Scientist: The target is the DUF2188 domain-containing protein from Devosia, possibly just one domain of it.

Target sequence: MKTCWFIVIESMGSWWVDCEGKAYGPFEDRDEAQSQARRIAMTYGDGGRRSEVFAPTDQGSHRLIWKGPLPTTSEP

Starting nanobody, numbered sequentially along the chain: QVKLEESGGGLVQAGGSLRLSCAASGRPFSRLNLGWFRQTPGKERELVAAISSDLGDTHYADSVKGRFTISRDNAKSTVYLQMNSLKPEDTAVYYCAARDEEEDLIYWGPGTQVTVSS

Co-folded model of the target and the binder:
Amino acid sequence: MKTCWFIVIESMGSWWVDCEGKAYGPFEDRDEAQSQARRIAMTYGDGGRRSEVFAPTDQGSHRLIWKGPLPTTSEP
Amino acid sequence: QVKLEESGGGLVQAGGSLRLSCAASGRPFSRLNLGWFRQTPGKERELVAAISSDLGDTHYADSVKGRFTISRDNAKSTVYLQMNSLKPEDTAVYYCAARDEEEDLIYWGPGTQVTVSS
């Protein structure tokens, strides 16, 4: 199963979400960016991939904060 | 813990090519999902290319499709980014990224500068 990474990013005092090179934002704070990342990831519609949201740690990595539902499985 | 080291960056003329390398250690390489991100000053870090651990499936940002190729060499524990037909807008710091599913973390390399002159 493939996954899609939603990356919560701070840049120049604003917060952003990257998914596959497409940026969403700016957002005013981290909590808003994380909330919007989950909302967008929940509805991300390529059908074959599970979404994951990552947020920064104090040590420079990104930590998984949310996994989306398994993708819509059955085709008719 | 995964440790990443990028190399291969530099200055290149528009239309030229570069190949970036990223050596990974600390976890079995074959289990890592890998990617390349880039960041220009004043902008957010963005995905460029990703390659999965299982079937080697690849994904590319629309801005680089057809020009960049990600690949991996499990014997050398290295992921590559072949960058062809470079444009000035490709100028950025390029970061190697690795996700080990056991730790639920993405690790980043320190980055390598790529500068494309017109």

All structures and binding changes here come from computational predictions, not measurements.

The first mutant has L to R at position 105 and I to V at position 106, in CDR3. The binder's L105 rests on target R63, while I106 packs against target W5 and F54 and makes a backbone hydrogen bond with H62. What happens to predicted binding strength?

Colleague: It falls sharply, so the starting design remains the incumbent. No reliable pose emerges. An arginine beside target R63 could be repelled, and valine may fill the aromatic patch poorly, but the two effects can't be separated.

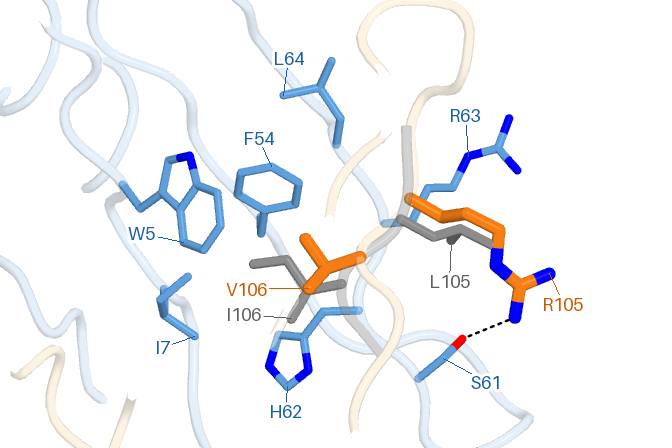
L to R at position 105 and I to V at position 106 near target W5, F54 and R63, with old side chains gray, new ones orange and target residues blue. Throughout, dashed lines are the polar contacts of just the one model drawn; the discussion ignores those that don't recur across predictions.

Scientist: Next come T to N at position 58, a CDR2 site with no steady target contact, and I to L at position 106. Does predicted affinity improve?

Colleague: Yes, it improves, and both substitutions enter the incumbent. L106 keeps the old contacts and also packs against target H62, while N58 makes no steady contact. Leucine branches farther from the backbone and may fit these rings better, though neither substitution is tested alone.

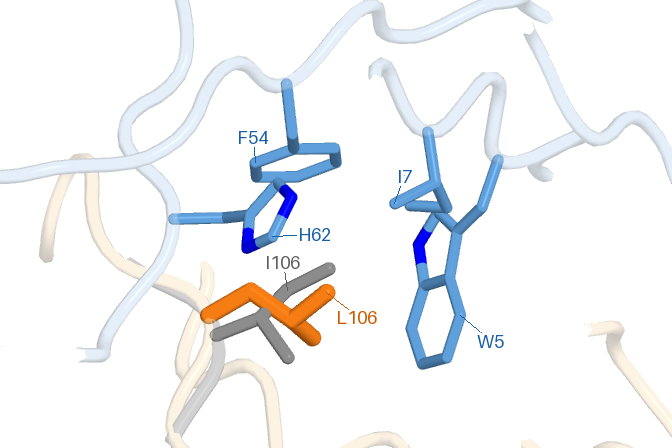
I to L at position 106, with target W5, I7, F54 and H62.

Scientist: The binder's R99, in CDR3, lies against target W5 and F54 and forms a salt bridge with E52, though it is near the positive K67. Would R to L at position 99 be preferred over the incumbent?

Colleague: No, the incumbent is predicted to bind better. Leucine still touches both rings but cannot pair with E52, which suggests that the salt bridge outweighs any repulsion from K67.

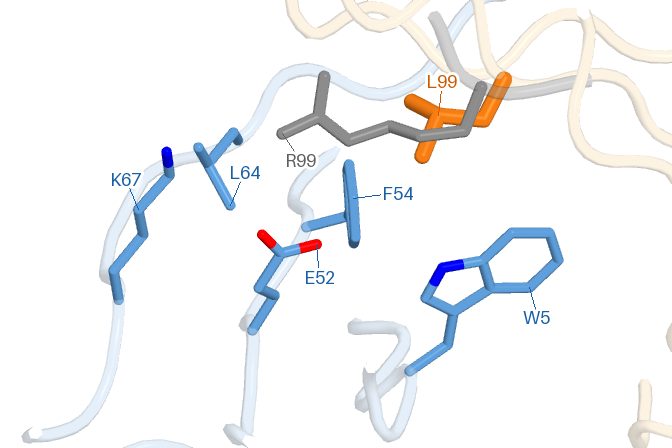
R to L at position 99, with target W5, E52, F54 and K67.

Scientist: The binder's E101, also in CDR3, sits close to the like-charged target E52. Will E to K at position 101 let it engage more strongly?

Colleague: No, less strongly, in the prediction. The lysine finds no steady partner, so reversing the charge creates no salt bridge. The contacts don't explain why it does worse.

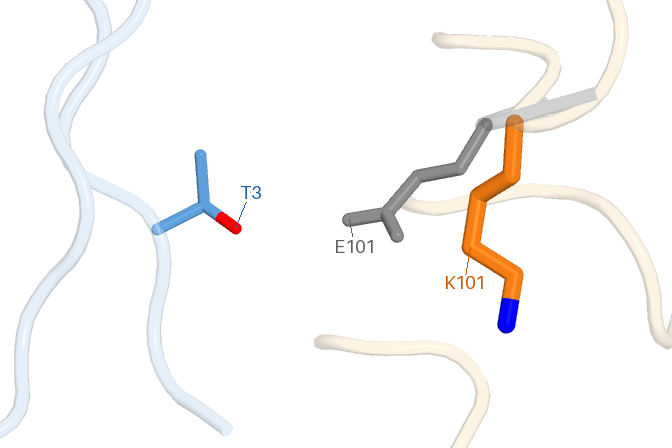
E to K at position 101, with target T3.

Scientist: The binder's A50, in CDR2, has no steady target contact. I claim that A to F at position 50 leaves predicted binding about equal. True or false?

Colleague: True, so A50 stays. Phenylalanine reaches target W5, but other binder residues already pack on that ring, and another may add little.

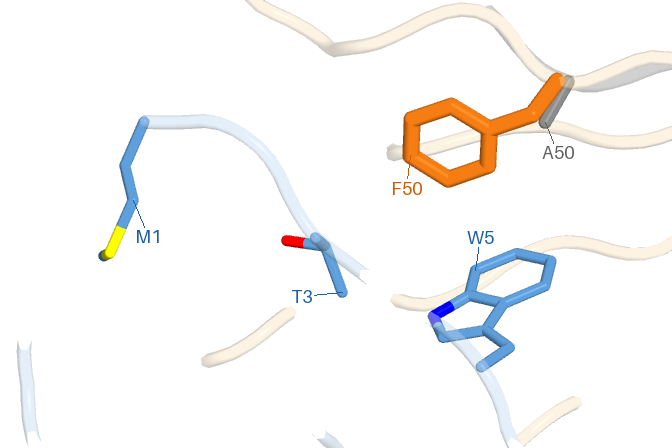
A to F at position 50, with target M1, T3 and W5.

Scientist: Take L to T at position 105, where the binder's leucine rests on target R63. Is this mutant worse than the incumbent?

Colleague: No, their predicted binding is comparable, and the incumbent stands. Threonine leaves R63 and only grazes target S61 and H62, so the leucine's packing seems to contribute little.

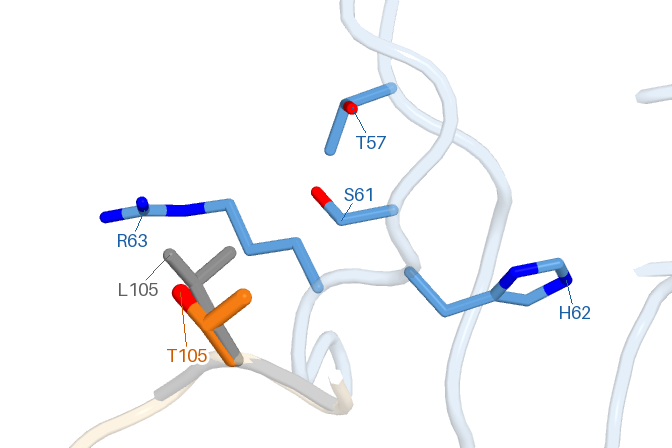
L to T at position 105, with target S61, H62 and R63.

Scientist: Back at the binder's glutamate near target E52, what does E to R at position 101 do?

Colleague: Predicted binding strength decreases. Like lysine, arginine makes no steady contact. Perhaps a positive charge is unwelcome so near the binder's own R99, but that is conjecture.

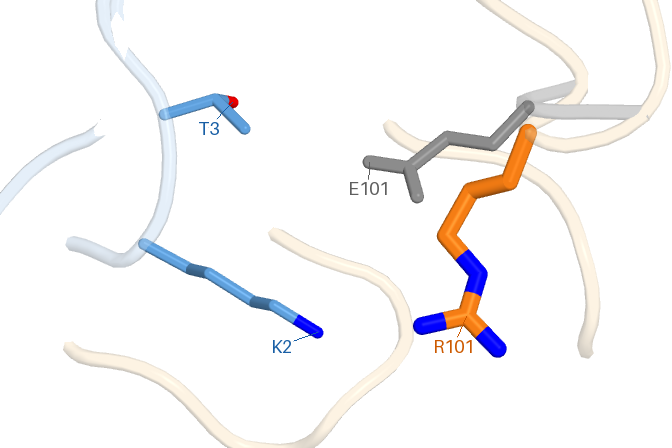
E to R at position 101, with target K2 and T3.

Scientist: Now L to R at position 34 with L to I at position 106. The binder's L34, in CDR1, brushes target W5, and L106 packs on W5, F54 and H62. Does affinity improve?

Colleague: No, predicted affinity drops steeply, and the complex has no dependable pose. The starting design tolerates I106, so I suspect the arginine, whose charge could disturb a normally inward-facing position. This pair doesn't isolate it, though.

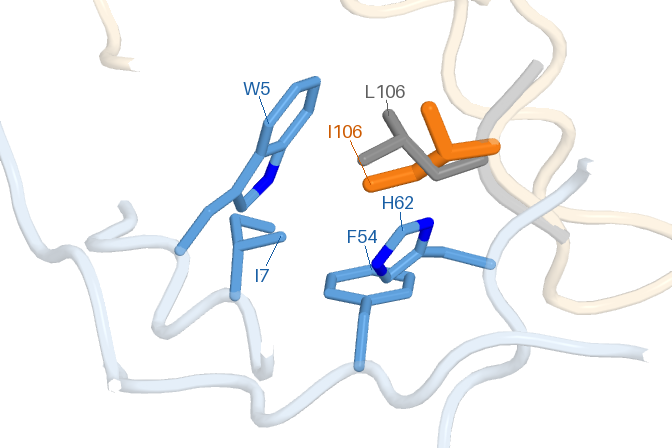
L to I at position 106, with target W5, I7, F54 and H62.

Scientist: The binder's N33, in CDR1, packs against target W5. Would N to D at position 33 be preferred?

Colleague: No, neither is predicted to bind better, so N33 remains. Aspartate has nearly the same shape and keeps the W5 contact, so shape may matter more than charge here. Binder E101 also moves away from target E52, without apparent benefit.

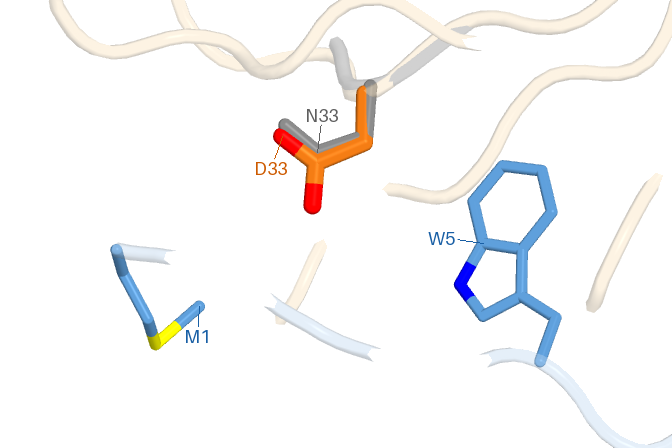
N to D at position 33, with target M1 and W5.

Scientist: Will R to D at position 99, replacing the arginine that touches target W5, F54 and E52, strengthen engagement?

Colleague: No, it is predicted to weaken it. Aspartate packs and hydrogen-bonds with W5, and the binder's L47 now reaches that ring too. But the F54 contact goes, and like charges replace the E52 salt bridge, which probably costs more.

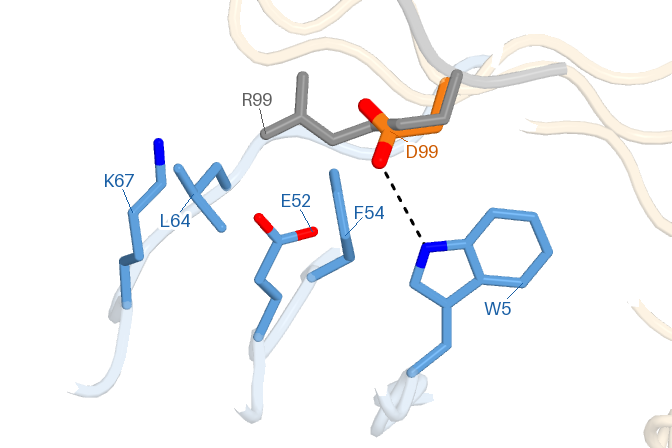
R to D at position 99, with target W5, E52 and F54.

Scientist: The binder's S52, in CDR2, only grazes target M1. Suppose I say S to G at position 52 leaves predicted binding about equal?

Colleague: False. The mutant is predicted to bind better and becomes the incumbent. Glycine itself still hardly meets M1, but the binder's D57 now packs on it and hydrogen-bonds to the backbone of target M1 and K2. Removing the side chain may give the loop room or flexibility to settle against the target's N-terminus.

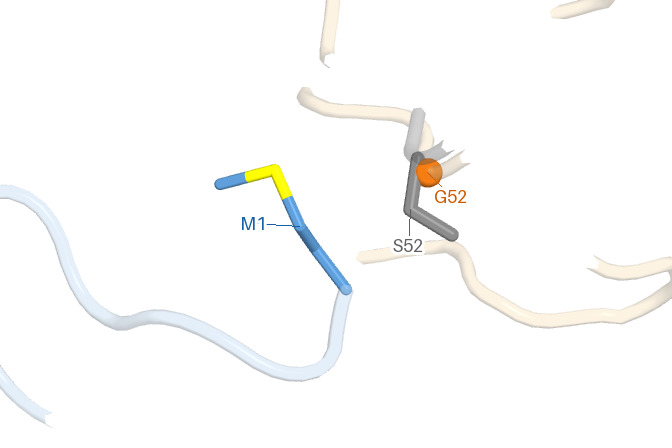
S to G at position 52, with target M1.

Scientist: On this new incumbent, the binder's L105 still lies against target R63. Is L to T at position 105 worse here?

Colleague: No, predicted binding is again comparable, and L105 is kept. Threonine makes only glancing contact with target F54, S61 and H62, and a salt bridge from binder D104 to R63 disappears. Neither contact with R63 appears essential here.

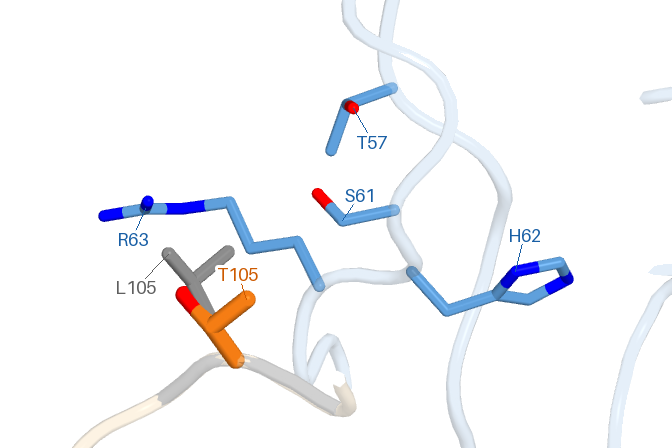
L to T at position 105, with target S61, H62 and R63.

Scientist: The binder's A50 now packs on target M1. What is the impact of A to M at position 50?

Colleague: Predicted binding is essentially unaffected, so alanine stays. Methionine reaches target W5 and binder D57 gains packing on K2, but binder N33 loses its contact with M1 and D57 its hydrogen bonds there. Gains and losses plausibly cancel.

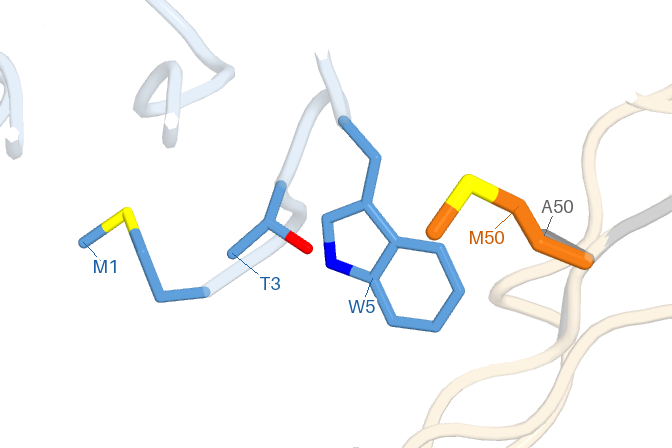
A to M at position 50, with target M1, T3 and W5.

Scientist: Consider G to S at position 35 with R to K at position 99. The binder's G35, in CDR1, skims target W5, while R99 touches W5 and F54 and pairs with E52. Does affinity improve?

Colleague: No, predicted affinity drops. Serine still only skims W5. Lysine keeps both ring contacts but misses E52, and the salt bridge from binder D104 to target R63 is lost too. Arginine's longer reach and broad charged tip may be needed, consistent with the other mutants at 99, although S35 could contribute.

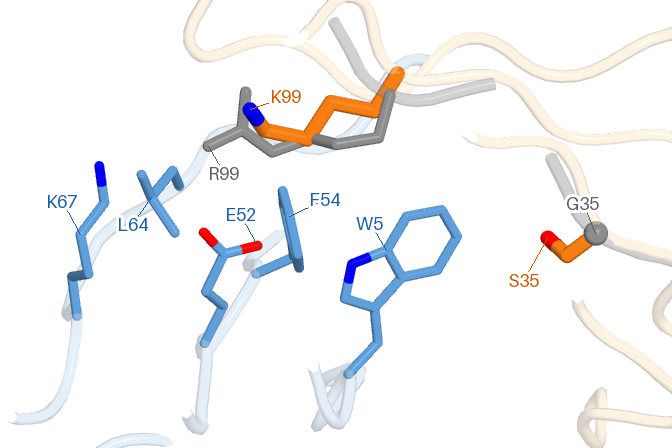
R to K at position 99 and G to S at position 35, with target W5, E52 and F54.

Scientist: The binder's D57, in CDR2, packs on target M1 and hydrogen-bonds to the backbone of M1 and K2. Would D to N at position 57 be preferred?

Colleague: Yes, it is predicted to bind better and takes over as the incumbent. Asparagine retains only the backbone-to-backbone bond with M1, but its neighbors gain. Binder G56 makes its own backbone bond with M1, D54 packs on target K2, and H59 on target R49. The neutral amide may let the whole loop seat differently.

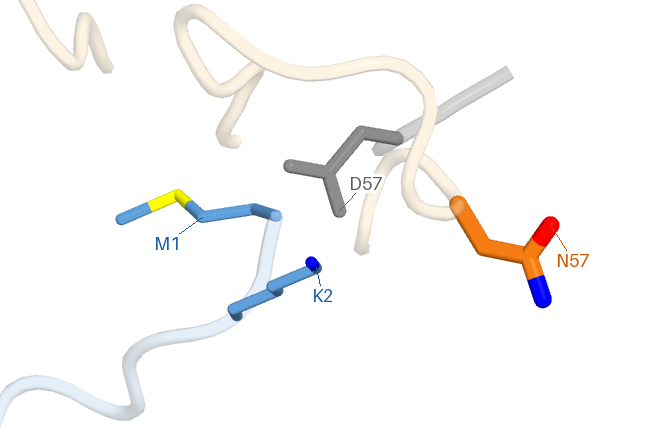
D to N at position 57, with target M1 and K2.

Scientist: The binder's E101, still near target E52, now hydrogen-bonds to T3, and L105 rests on R63. Will E to R at position 101 with L to T at position 105 strengthen engagement?

Colleague: No, predicted binding is far weaker. Arginine has no steady partner, and threonine just brushes target S61 and H62. The binder also loses the contacts from D54 to K2, G56 to M1 and D104 to R63. The earlier single substitutions point toward the arginine, but the larger loss may reflect the combination or the changed incumbent.

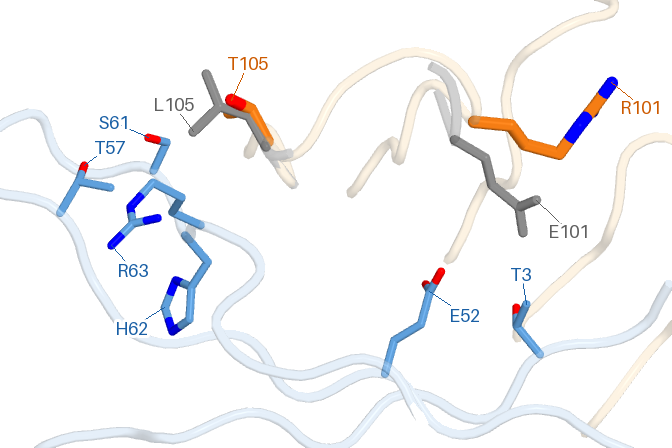
E to R at position 101 and L to T at position 105, with target T3, E52, H62 and R63.

Scientist: Which design is best overall?

Colleague: The incumbent, carrying S to G at position 52, D to N at position 57, T to N at position 58 and I to L at position 106. It is predicted to bind far better than the start, with moderate confidence in its interface.

Final sequence: QVKLEESGGGLVQAGGSLRLSCAASGRPFSRLNLGWFRQTPGKERELVAAIGSDLGNNHYADSVKGRFTISRDNAKSTVYLQMNSLKPEDTAVYYCAARDEEEDLLYWGPGTQVTVSS

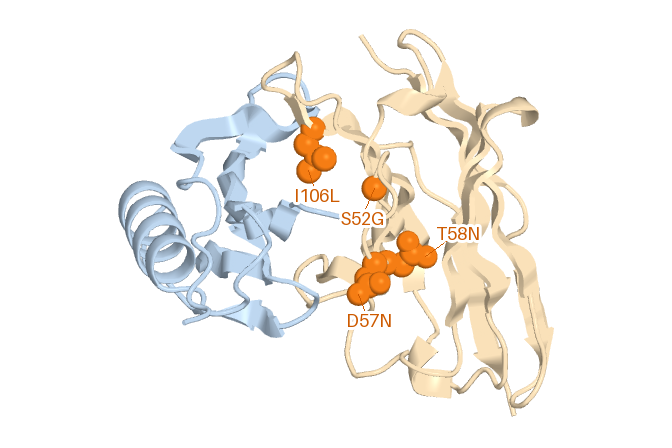
The final complex, with the target pale blue, the binder pale orange and side chains that differ from the start as orange spheres.

Scientist: What does this target want from a binder?

Colleague: The predictions favor covering its aromatic W5 and F54, with arginine at binder position 99 also reaching target E52, and a hydrophobic residue, apparently best leucine, at 106. Binder D104 and L106 make backbone bonds with target L64 and H62. Framework residues F37, K43, E44, L47 and W108 add contacts, though none is varied.

In CDR2, the predictions favor glycine at 52 and asparagine at 57, which seem to bring the loop's backbone against target M1. Extra bulk at 50 gains nothing, while 33 tolerates aspartate and 105 threonine. They argue against replacing R99 or putting a positive charge at 101, even though the glutamate there sits near a like charge. Arginine at 34 or 105 is also suspect, although each appears only alongside another substitution.